# Edits to an antibody Fv against endoribonuclease YbeY

The target was endoribonuclease YbeY from Burkholderiaceae: MNKLPSIELQYASAALKNKVMSIASEKEIGQWAKKCFTNFGRITVRFINKAEAHDLNLFFRGFDKPSNVLTFPYHSKDEAIDADIVLCMPIVCLEAKVQGKSVKDHLAHLLIHGCLHAQGHDHMSKTQTKKMEALEIKLLASIGIGNPY

The starting Fv, numbered sequentially along each chain, was: VH: DVQLQESGPSLVKPSQTLSLTCSVTGDSIKKGSWSWIRKFPGNRLEYMGYVLYFGGIDYNPSLKSRISITRDTSKNQYYLDLNSVTTEDTATYYCANVQLSYWGQGTLVTVSA VL: DIVLTQSPATLSVTPGNSVSLSCRASQSVGNFLHWYQQKSHESPRLLIKFASQSVSGIPSRFSGSGSGTDFTLSINSVETEDFGMYFCQQSESTPFTFGGGTKLEIK

Predicted starting complex, target first:
């Protein structure tokens, strides 16, 4: 659409698709991702299990454990958006339980977090962390979700 | 026992498109992530780009306007297209998995008028 | 792009002696540094992954060390089949890059 990326959803299994659909519709997930961007392009959001997340995290990040979300940006700063965001649903669910959040709210937060990373946002310094968190809070509020921090 | 085999022309004229095929046996390409590497005369290696099993593609910026990596899961093959070649593209081309733990045998492509 | 500088360019060794090959990165690559061997008329062969991790099927005389910017491949008691080219490669950031190689040859 005008300055918005297309969103493709992928599921590693039918069981994962059923789990994700019990939490949020594909339309909702797509809308959450689109709110993060002001440029056209494409984003893939892929939902996976712990084994796949572990393999990706080990190879691309060097950590011998699964990660909750991994972001793969393929575009430079001024190019059309081209990125993949990969979410490990068992970890999303576990973290939501531990933190006392709904799974839906936590999933939305992690997706928005990944979408901001796809655009070059970072949290390597205190200033960068506060800027990124403020933007996450604003985007979550725009979809009816309270401050996660 | 994954095996990779490059195929394609050994001679390409300048300004044409270099097109190579990697045939993969012993595993399905839709489950793996795949790359192209080339070795220039003088032993310089260049990582050209890769395609991830879930569809993500990353190209070396030096090639980004000229390179295309695609796959055909029904044939268990993936492809390299390099447009507008010059003599500086003369190299041995390898297909490999993204981890570079499985390599094809390599194919020499000469770009010459 | 991250530049990997390998030294020496050529290393002559008598079989039975031990050698060390150096790879220096222009910026930190953490432990995302891998080593390959390429003999004449063969494809590269992965020797060491993630700076120091062994690879199945590779003789134990090959070992790797280092992190960040300075990496070493060590070959204890070089054998005649070890002569050839050795490359380091980083996978910390795209584009992935290779070093210029070290030629290991018989003295």
């Amino acid at each position: 659409m005008n300055k918005l990326p297309s969103i493709e959803l992928q599921y590693a299994s039918a069981a994962l698709k059923n789990k994700v659909m019990s939490i949020a519709s594909e339309k909702e997930i797509g809308q959450w991702a689109k709110k993060c961007f002001t440029n056209f392009g494409r984003i893939t959001v892929r939902f996976i299990n712990k084994a796949e997340a572990h393999d990706l995290n080990l190879f691309f990040r060097g950590f011998d454990k699964p990660s909750n979300v991994l972001t793969f940006p393929y575009h430079s700063k001024d190019e059309a958006i081209d990125a993949d965001i990969v979410l490990c649903m068992p970890i999303v669910c576990l973290e939501a339980k531990v933190q006392g959040k709904s799974v839906k709210d936590h999933l939305a937060h992690l997706l928005i977090h990944g979408c901001l990373h796809a655009q070059g946002h970072d949290h390597m310094s205190k200033t960068q962390t506060k800027k990124m968190e403020a933007l996450e809070i604003k985007l979550l509020a725009s979809i009816g979700i309270g401050n996660p921090y | 026992d994954v095996q990779l085999q490059e195929s394609g022309p050994s001679l390409v004229k300048p300004s044409q498109t270099l097109s190579l095929t990697c045939s993969v046996t012993g595993d399905s390409i839709k489950k793996g992530s795949w790359s192209w590497i080339r070795k220039f005369p003088g032993n310089r290696l260049e990582y050209m780009g890769y395609v991830l099993y879930f569809g993500g593609i990353d190209y070396n910026p030096s090639l980004k306007s000229r390179i295309s990596i695609t796959r055909d899961t029904s044939k268990n093959q993936y492809y390299l297209d390099l447009n507008s070649v010059t003599t500086e593209d003369t190299a041995t081309y390898y297909c490999a998995n993204v981890q570079l733990s499985y390599w094809g045998q390599g194919t020499l492509v000469t770009v010459s008028a | 792009d991250i530049v990997l500088t390998q030294s020496p360019a050529t290393l002559s060794v008598t079989p039975g002696n031990s050698v060390s090959l150096s790879c220096r990165a222009s910026q930190s690559v953490g432990n995302f540094l891998h080593w390959y061997q390429q003999k004449s008329h063969e494809s590269p062969r992965l020797l060491i992954k993630f700076a120091s991790q062994s690879v199945s099927g590779i003789p134990s005389r090959f070992s790797g060390s280092g992190s960040g910017t300075d990496f070493t491949l060590s070959i204890n008691s070089v054998e005649t089949e070890d002569f050839g080219m050795y490359f380091c490669q980083q996978s910390e950031s795209t584009p992935f890059t290779f070093g210029g190689g070290t030629k290991l040859e018989i003295k």

All structures and binding outcomes described here were computed, and none was measured.

(1) Heavy-chain S33V + light-chain F50S lowered predicted affinity. S33, in CDR-H1, had made no lasting contact, whereas F50, in CDR-L2, had rested against target F59. The variant could not be placed reliably on the target. Loss of the aromatic pairing was a plausible cause, but the effects of the two edits could not be separated.

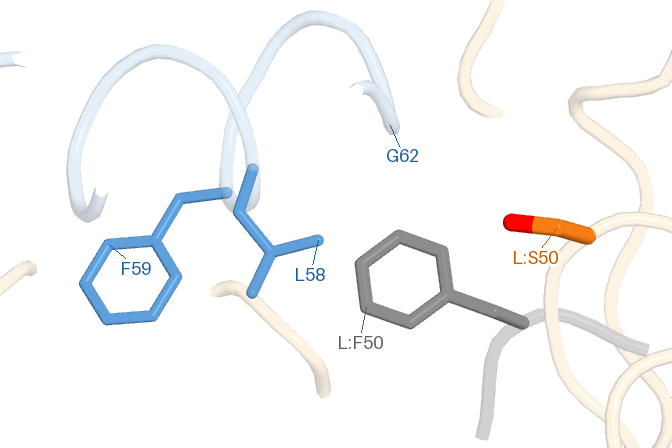
Light-chain F50S, with the old side chain in gray, the new one in orange, and target L58, F59 and G62 in blue. Dashes in these pictures mark polar contacts in a single prediction; the text counts only contacts that most of the models share.

(2) With heavy-chain L52F, predicted affinity fell. This CDR-H2 leucine had lain against the rings of target F60 and F72. Phenylalanine is also hydrophobic, but its larger, rigid ring may have fitted them less well; the modelled complex was too uncertain to tell.

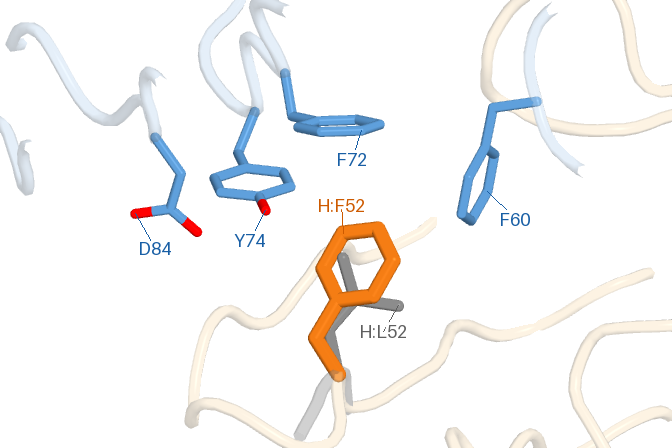
Heavy-chain L52F among target F60, F72, Y74 and D84.

(3) Heavy-chain F54Y caused a steep fall in predicted affinity. In CDR-H2, F54 had nestled among target R46, L56, F72, D84 and V86 and made a backbone hydrogen bond with target Q10. No dependable pose emerged for the variant. Tyrosine adds only a hydroxyl, which suggested that the site lacked either room or a hydrogen-bonding partner for it.

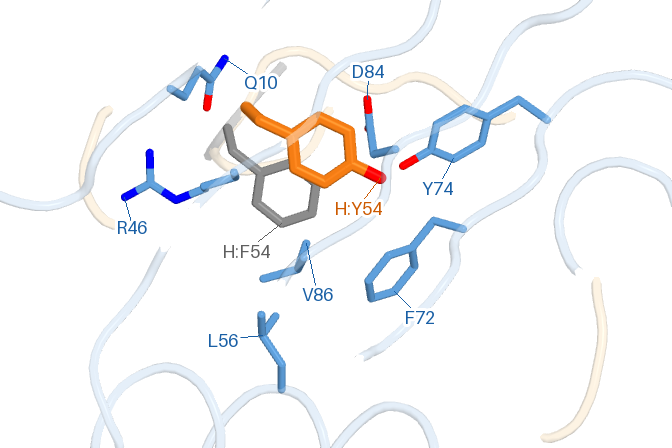
Heavy-chain F54Y, overlaid on the earlier design's pose, with target Q10, R46, L56, F72, D84 and V86.

(4) Predicted affinity fell sharply with heavy-chain Y53F. The CDR-H2 tyrosine had packed against target E52 and L56 and hydrogen-bonded to E52. Although the new geometry was uncertain, phenylalanine keeps the ring and lacks the hydroxyl, so the loss of that bond was the likely cost.

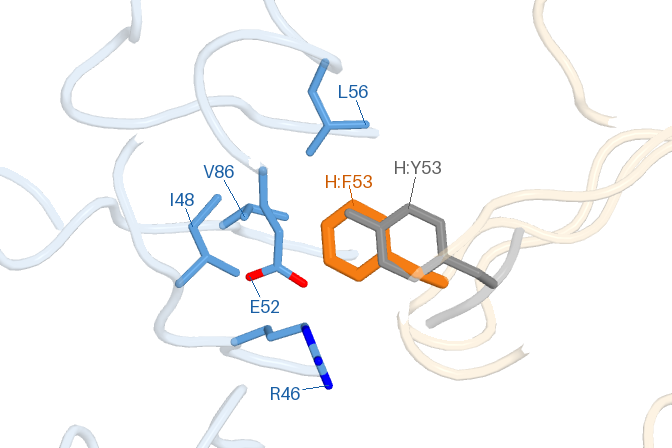
Heavy-chain Y53F near target R46, I48, E52, L56 and V86.

(5) Heavy-chain S33V+L100P raised predicted affinity, and this variant replaced the starting design as the running best. Unlike the serine, V33 packed against target F59 and F60. Position 100, in CDR-H3, had no steady contact as either leucine or proline. Elsewhere, light-chain F50 gained target F60, R61 and G62, light-chain F32 gave up target F60 and G62, and heavy-chain V98 left target F59. This variant alone could not show which edit was responsible.

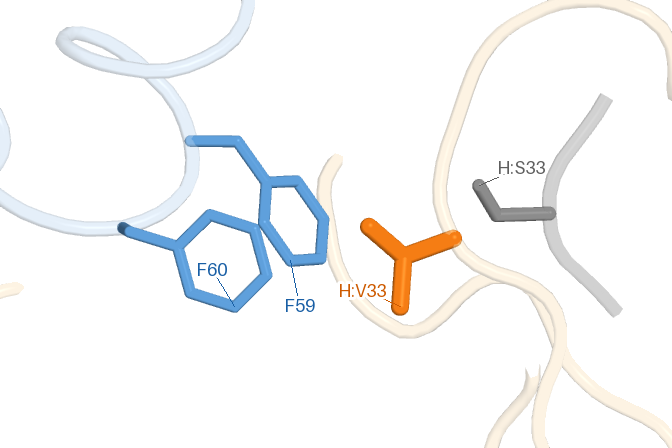
Heavy-chain S33V beside target F59 and F60.

(6) Light-chain F50S sent predicted affinity far below that of the running best. The CDR-L2 ring had by now covered target F60, R61 and G62, where a helix gives way to a loop. The variant had no trustworthy pose, but a small, polar serine probably could not replace that broad contact.

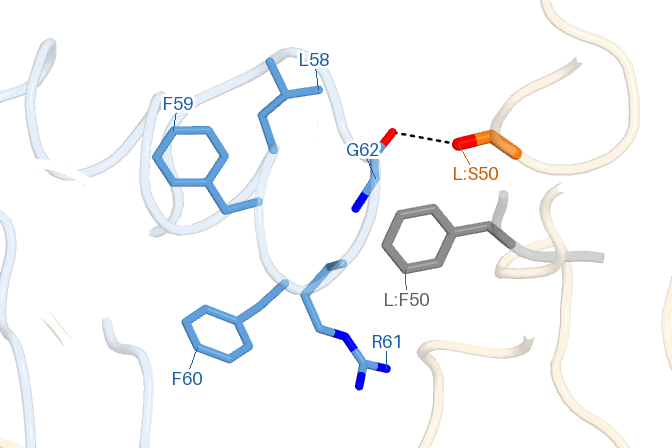
Light-chain F50S with target L58, F59, F60, R61 and G62.

(7) A large fall in predicted affinity followed heavy-chain Y53S. The tyrosine had supplied both a hydrogen bond to target E52 and packing against target E52 and L56, and the serine's contacts could not be established. Serine also carries a hydroxyl, but presumably on too short a side chain to reach the glutamate or cover the leucine.

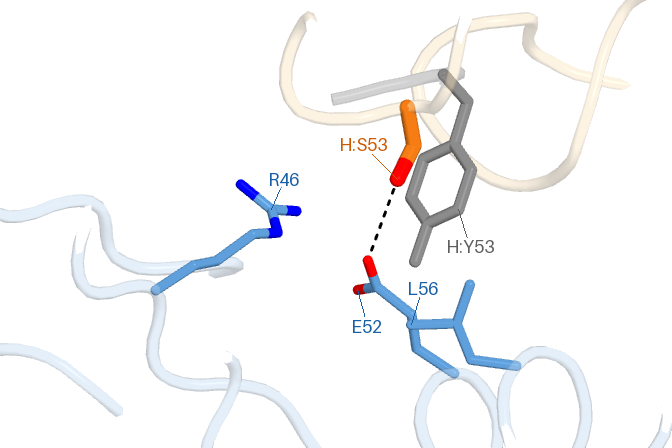
Heavy-chain Y53S near target R46, E52 and L56.

(8) With heavy-chain V33S, a reversion, predicted affinity rose. Position 33 lost its packing against target F59 and F60, and heavy-chain V98 took up both rings. The new running best differed from the start only by heavy-chain L100P, which isolated the proline as beneficial and showed that the valine had been a handicap beside it. Having no steady contact of its own, the proline may have acted by restricting the shape of CDR-H3.

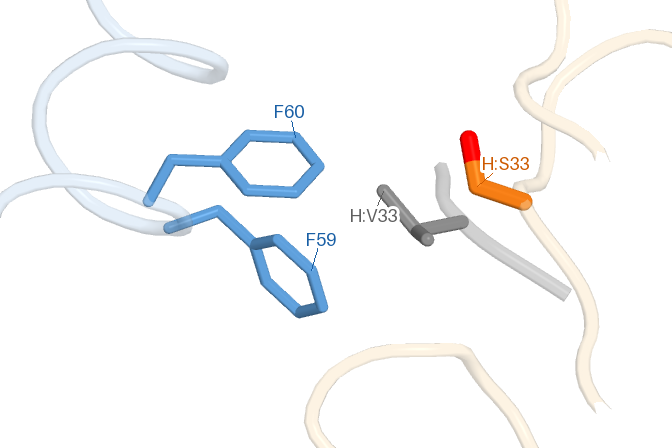
Heavy-chain V33S beside target F59 and F60.

(9) Heavy-chain Y53M lowered predicted affinity greatly. Methionine preserved the packing against target E52 and L56 but not the hydrogen bond to E52, and neighbouring heavy-chain F54 lost its backbone hydrogen bond with target Q10. Together with the phenylalanine and serine variants, this suggested that position 53 needed a hydroxyl held out at the length of a ring.

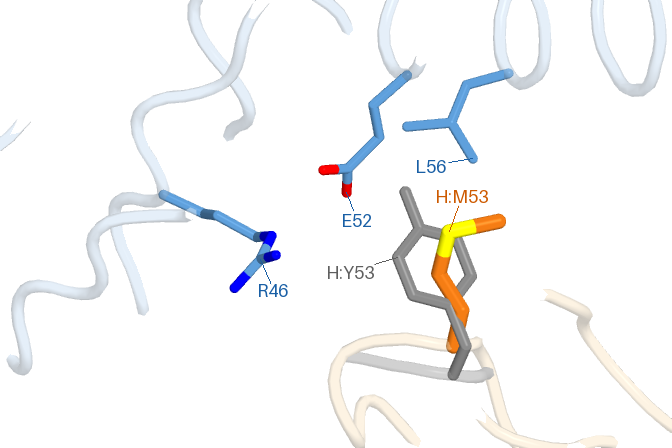
Heavy-chain Y53M with target R46, E52 and L56.

(10) Predicted affinity fell with heavy-chain I57V. The CDR-H2 isoleucine had only grazed target Y74, and the valine, one carbon smaller, brushed target Y74 and D82. Such marginal contacts did not explain the result.

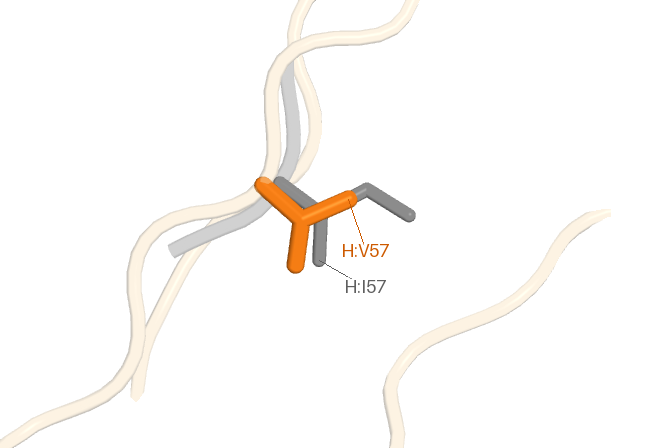
Heavy-chain I57V, with no target residue near enough to be drawn.

(11) Light-chain F50Y brought a steep drop in predicted affinity. The tyrosine traded packing against target F60, R61 and G62 for hydrogen bonds to the backbone of target L58 and F59. Light-chain F32 recovered target F60 and G62, but light-chain Q53 lost its hydrogen bond to the target G62 backbone, heavy-chain L52 left target Y74, and heavy-chain V98 left target F60. Satisfying the hydroxyl apparently disturbed the wider interface by more than the new bonds were worth.

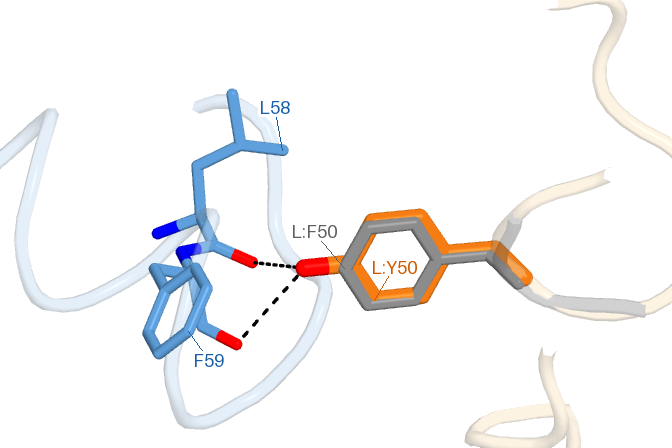
Light-chain F50Y with target L58 and F59, the old binder overlaid on the new pose.

(12) Heavy-chain Y53F, now in the presence of heavy-chain P100, again made predicted affinity fall sharply. The variant's placement remained uncertain, but phenylalanine could not have kept the side-chain hydrogen bond to target E52. The preference for tyrosine thus held with either version of CDR-H3.

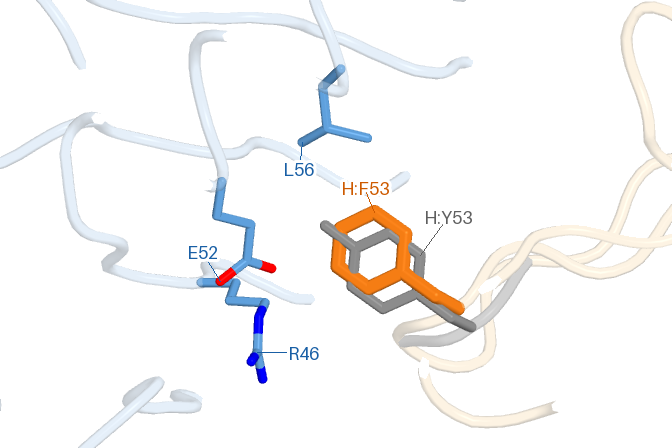
Heavy-chain Y53F beside target R46, E52 and L56.

(13) With heavy-chain V98Y+Q99H, both in CDR-H3, predicted affinity fell a long way. Y98 still packed against target F59 and F60, while H99 kept the contact with F59 and added a hydrogen bond to its backbone. Heavy-chain Y50 also gained target Y74. These contacts did not account for the fall. The bulkier rings may have strained the loop, although neither edit was tested alone.

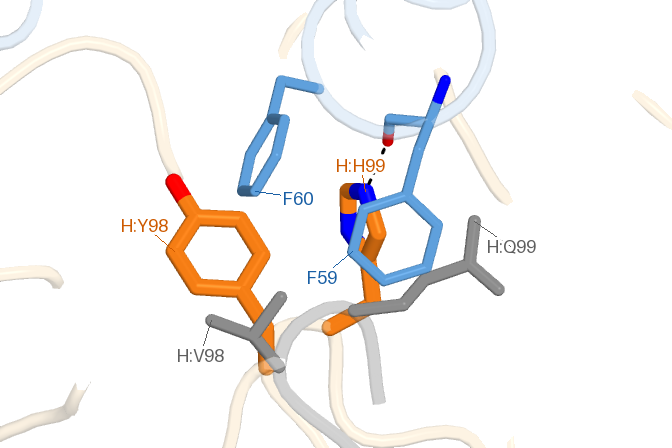
Heavy-chain V98Y+Q99H with target F59 and F60.

(14) Predicted affinity rose with light-chain F32I+F96W, and both edits were carried forward. In CDR-L1, I32 touched target R61 as the phenylalanine had. In CDR-L3, W96 reached target F60, whereas F96 had made no lasting contact. Heavy-chain F54 meanwhile slipped off target V86. The longer reach of the indole was a reasonable explanation, but the credit belonged to the pair.

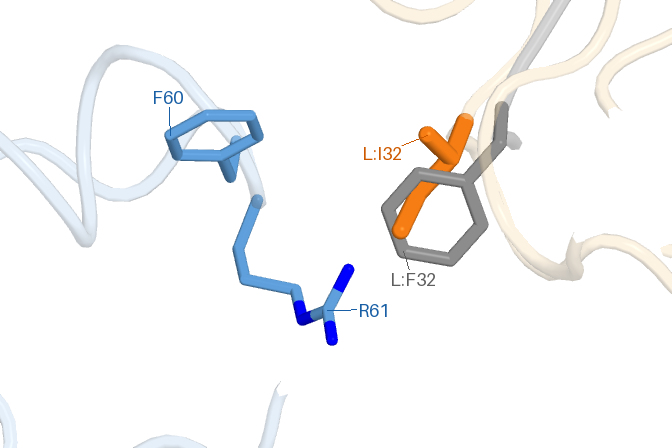
Light-chain F32I near target F60 and R61.

(15) Heavy-chain F54Y + light-chain F50W lowered predicted affinity steeply. F54 had packed against target R46, F72 and D84, with a backbone hydrogen bond to target Q10, and F50 had covered target F60, R61 and G62. Neither replacement could be positioned with confidence. Since F54Y had already been very costly alone, the variant revealed little about tryptophan at light-chain position 50.

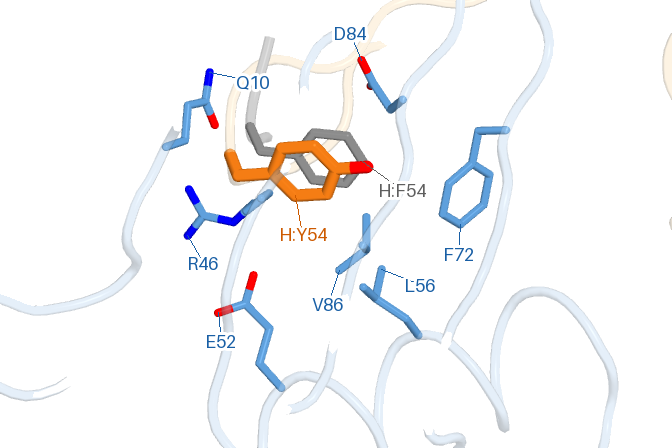
Heavy-chain F54Y among target Q10, R46, L56, F72, D84 and V86.

(16) Heavy-chain D58S raised predicted affinity and was kept. The CDR-H2 serine retained the aspartate's packing against target Y74 and added a hydrogen bond to its backbone, while heavy-chain K64 lost its own bond to that backbone. Heavy-chain F54 regained target L56 and V86, and heavy-chain P61 met target S76. A small, neutral side chain able to donate a hydrogen bond probably suited this target loop better than a carboxylate, which is costly to strip of water.

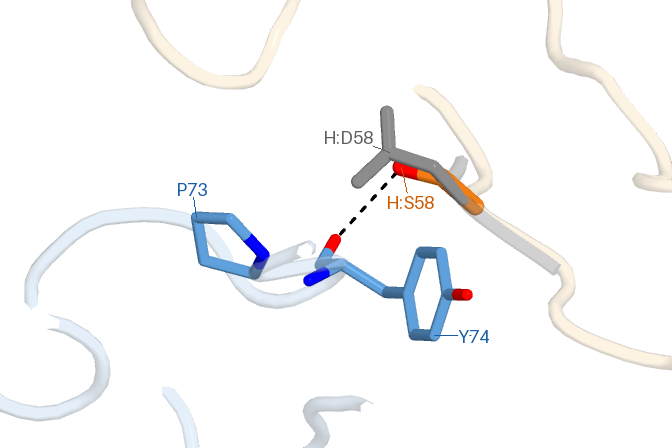
Heavy-chain D58S beside target P73 and Y74.

The best design overall carried heavy-chain D58S+L100P and light-chain F32I+F96W. Its predicted affinity was far above that of the start, and its interface was modelled with confidence.

Its sequence was: VH: DVQLQESGPSLVKPSQTLSLTCSVTGDSIKKGSWSWIRKFPGNRLEYMGYVLYFGGISYNPSLKSRISITRDTSKNQYYLDLNSVTTEDTATYYCANVQPSYWGQGTLVTVSA VL: DIVLTQSPATLSVTPGNSVSLSCRASQSVGNILHWYQQKSHESPRLLIKFASQSVSGIPSRFSGSGSGTDFTLSINSVETEDFGMYFCQQSESTPWTFGGGTKLEIK

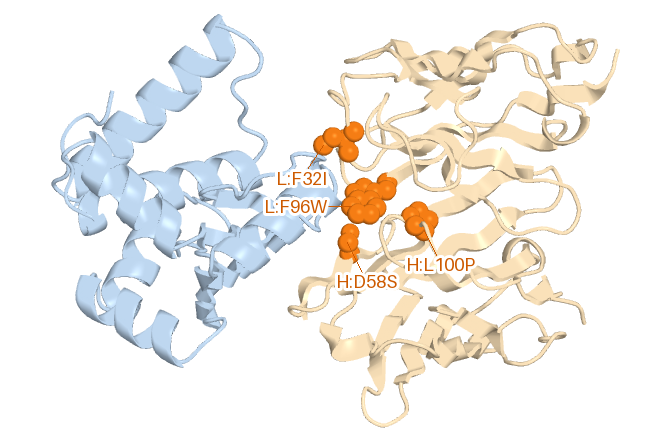
The whole final complex, with the target in pale blue, the binder in pale orange, and side chains that differ from the start as orange spheres.

The predictions favored a binder anchored by heavy-chain CDR-H2: leucine at 52 against target F60, F72 and Y74, tyrosine at 53 to hydrogen-bond with target E52, and phenylalanine at 54 among target R46, L56, F72, D84 and V86. Further along the heavy chain, they preferred isoleucine to valine at 57, and serine to aspartate at 58 beside the target Y74 backbone.

Around target F59 to G62, they favored mostly hydrophobic packing, with phenylalanine at light-chain 50, isoleucine and tryptophan together at light-chain 32 and 96, and heavy-chain V98 and Q99 followed by proline at 100. Polar contacts that no edit tested completed the modelled interface, including salt bridges from heavy-chain K64 to target E79 and from light-chain E92 to target R61, and hydrogen bonds from light-chain T94 to target P73 and S76.

The predictions disfavored removing the hydroxyl or the ring of heavy-chain Y53, adding a hydroxyl to heavy-chain F54 or light-chain F50, and shrinking light-chain F50 to serine. They also ran against rings at heavy-chain 52, or at heavy-chain 98 and 99 together. An added hydrogen bond did not by itself ensure higher predicted affinity.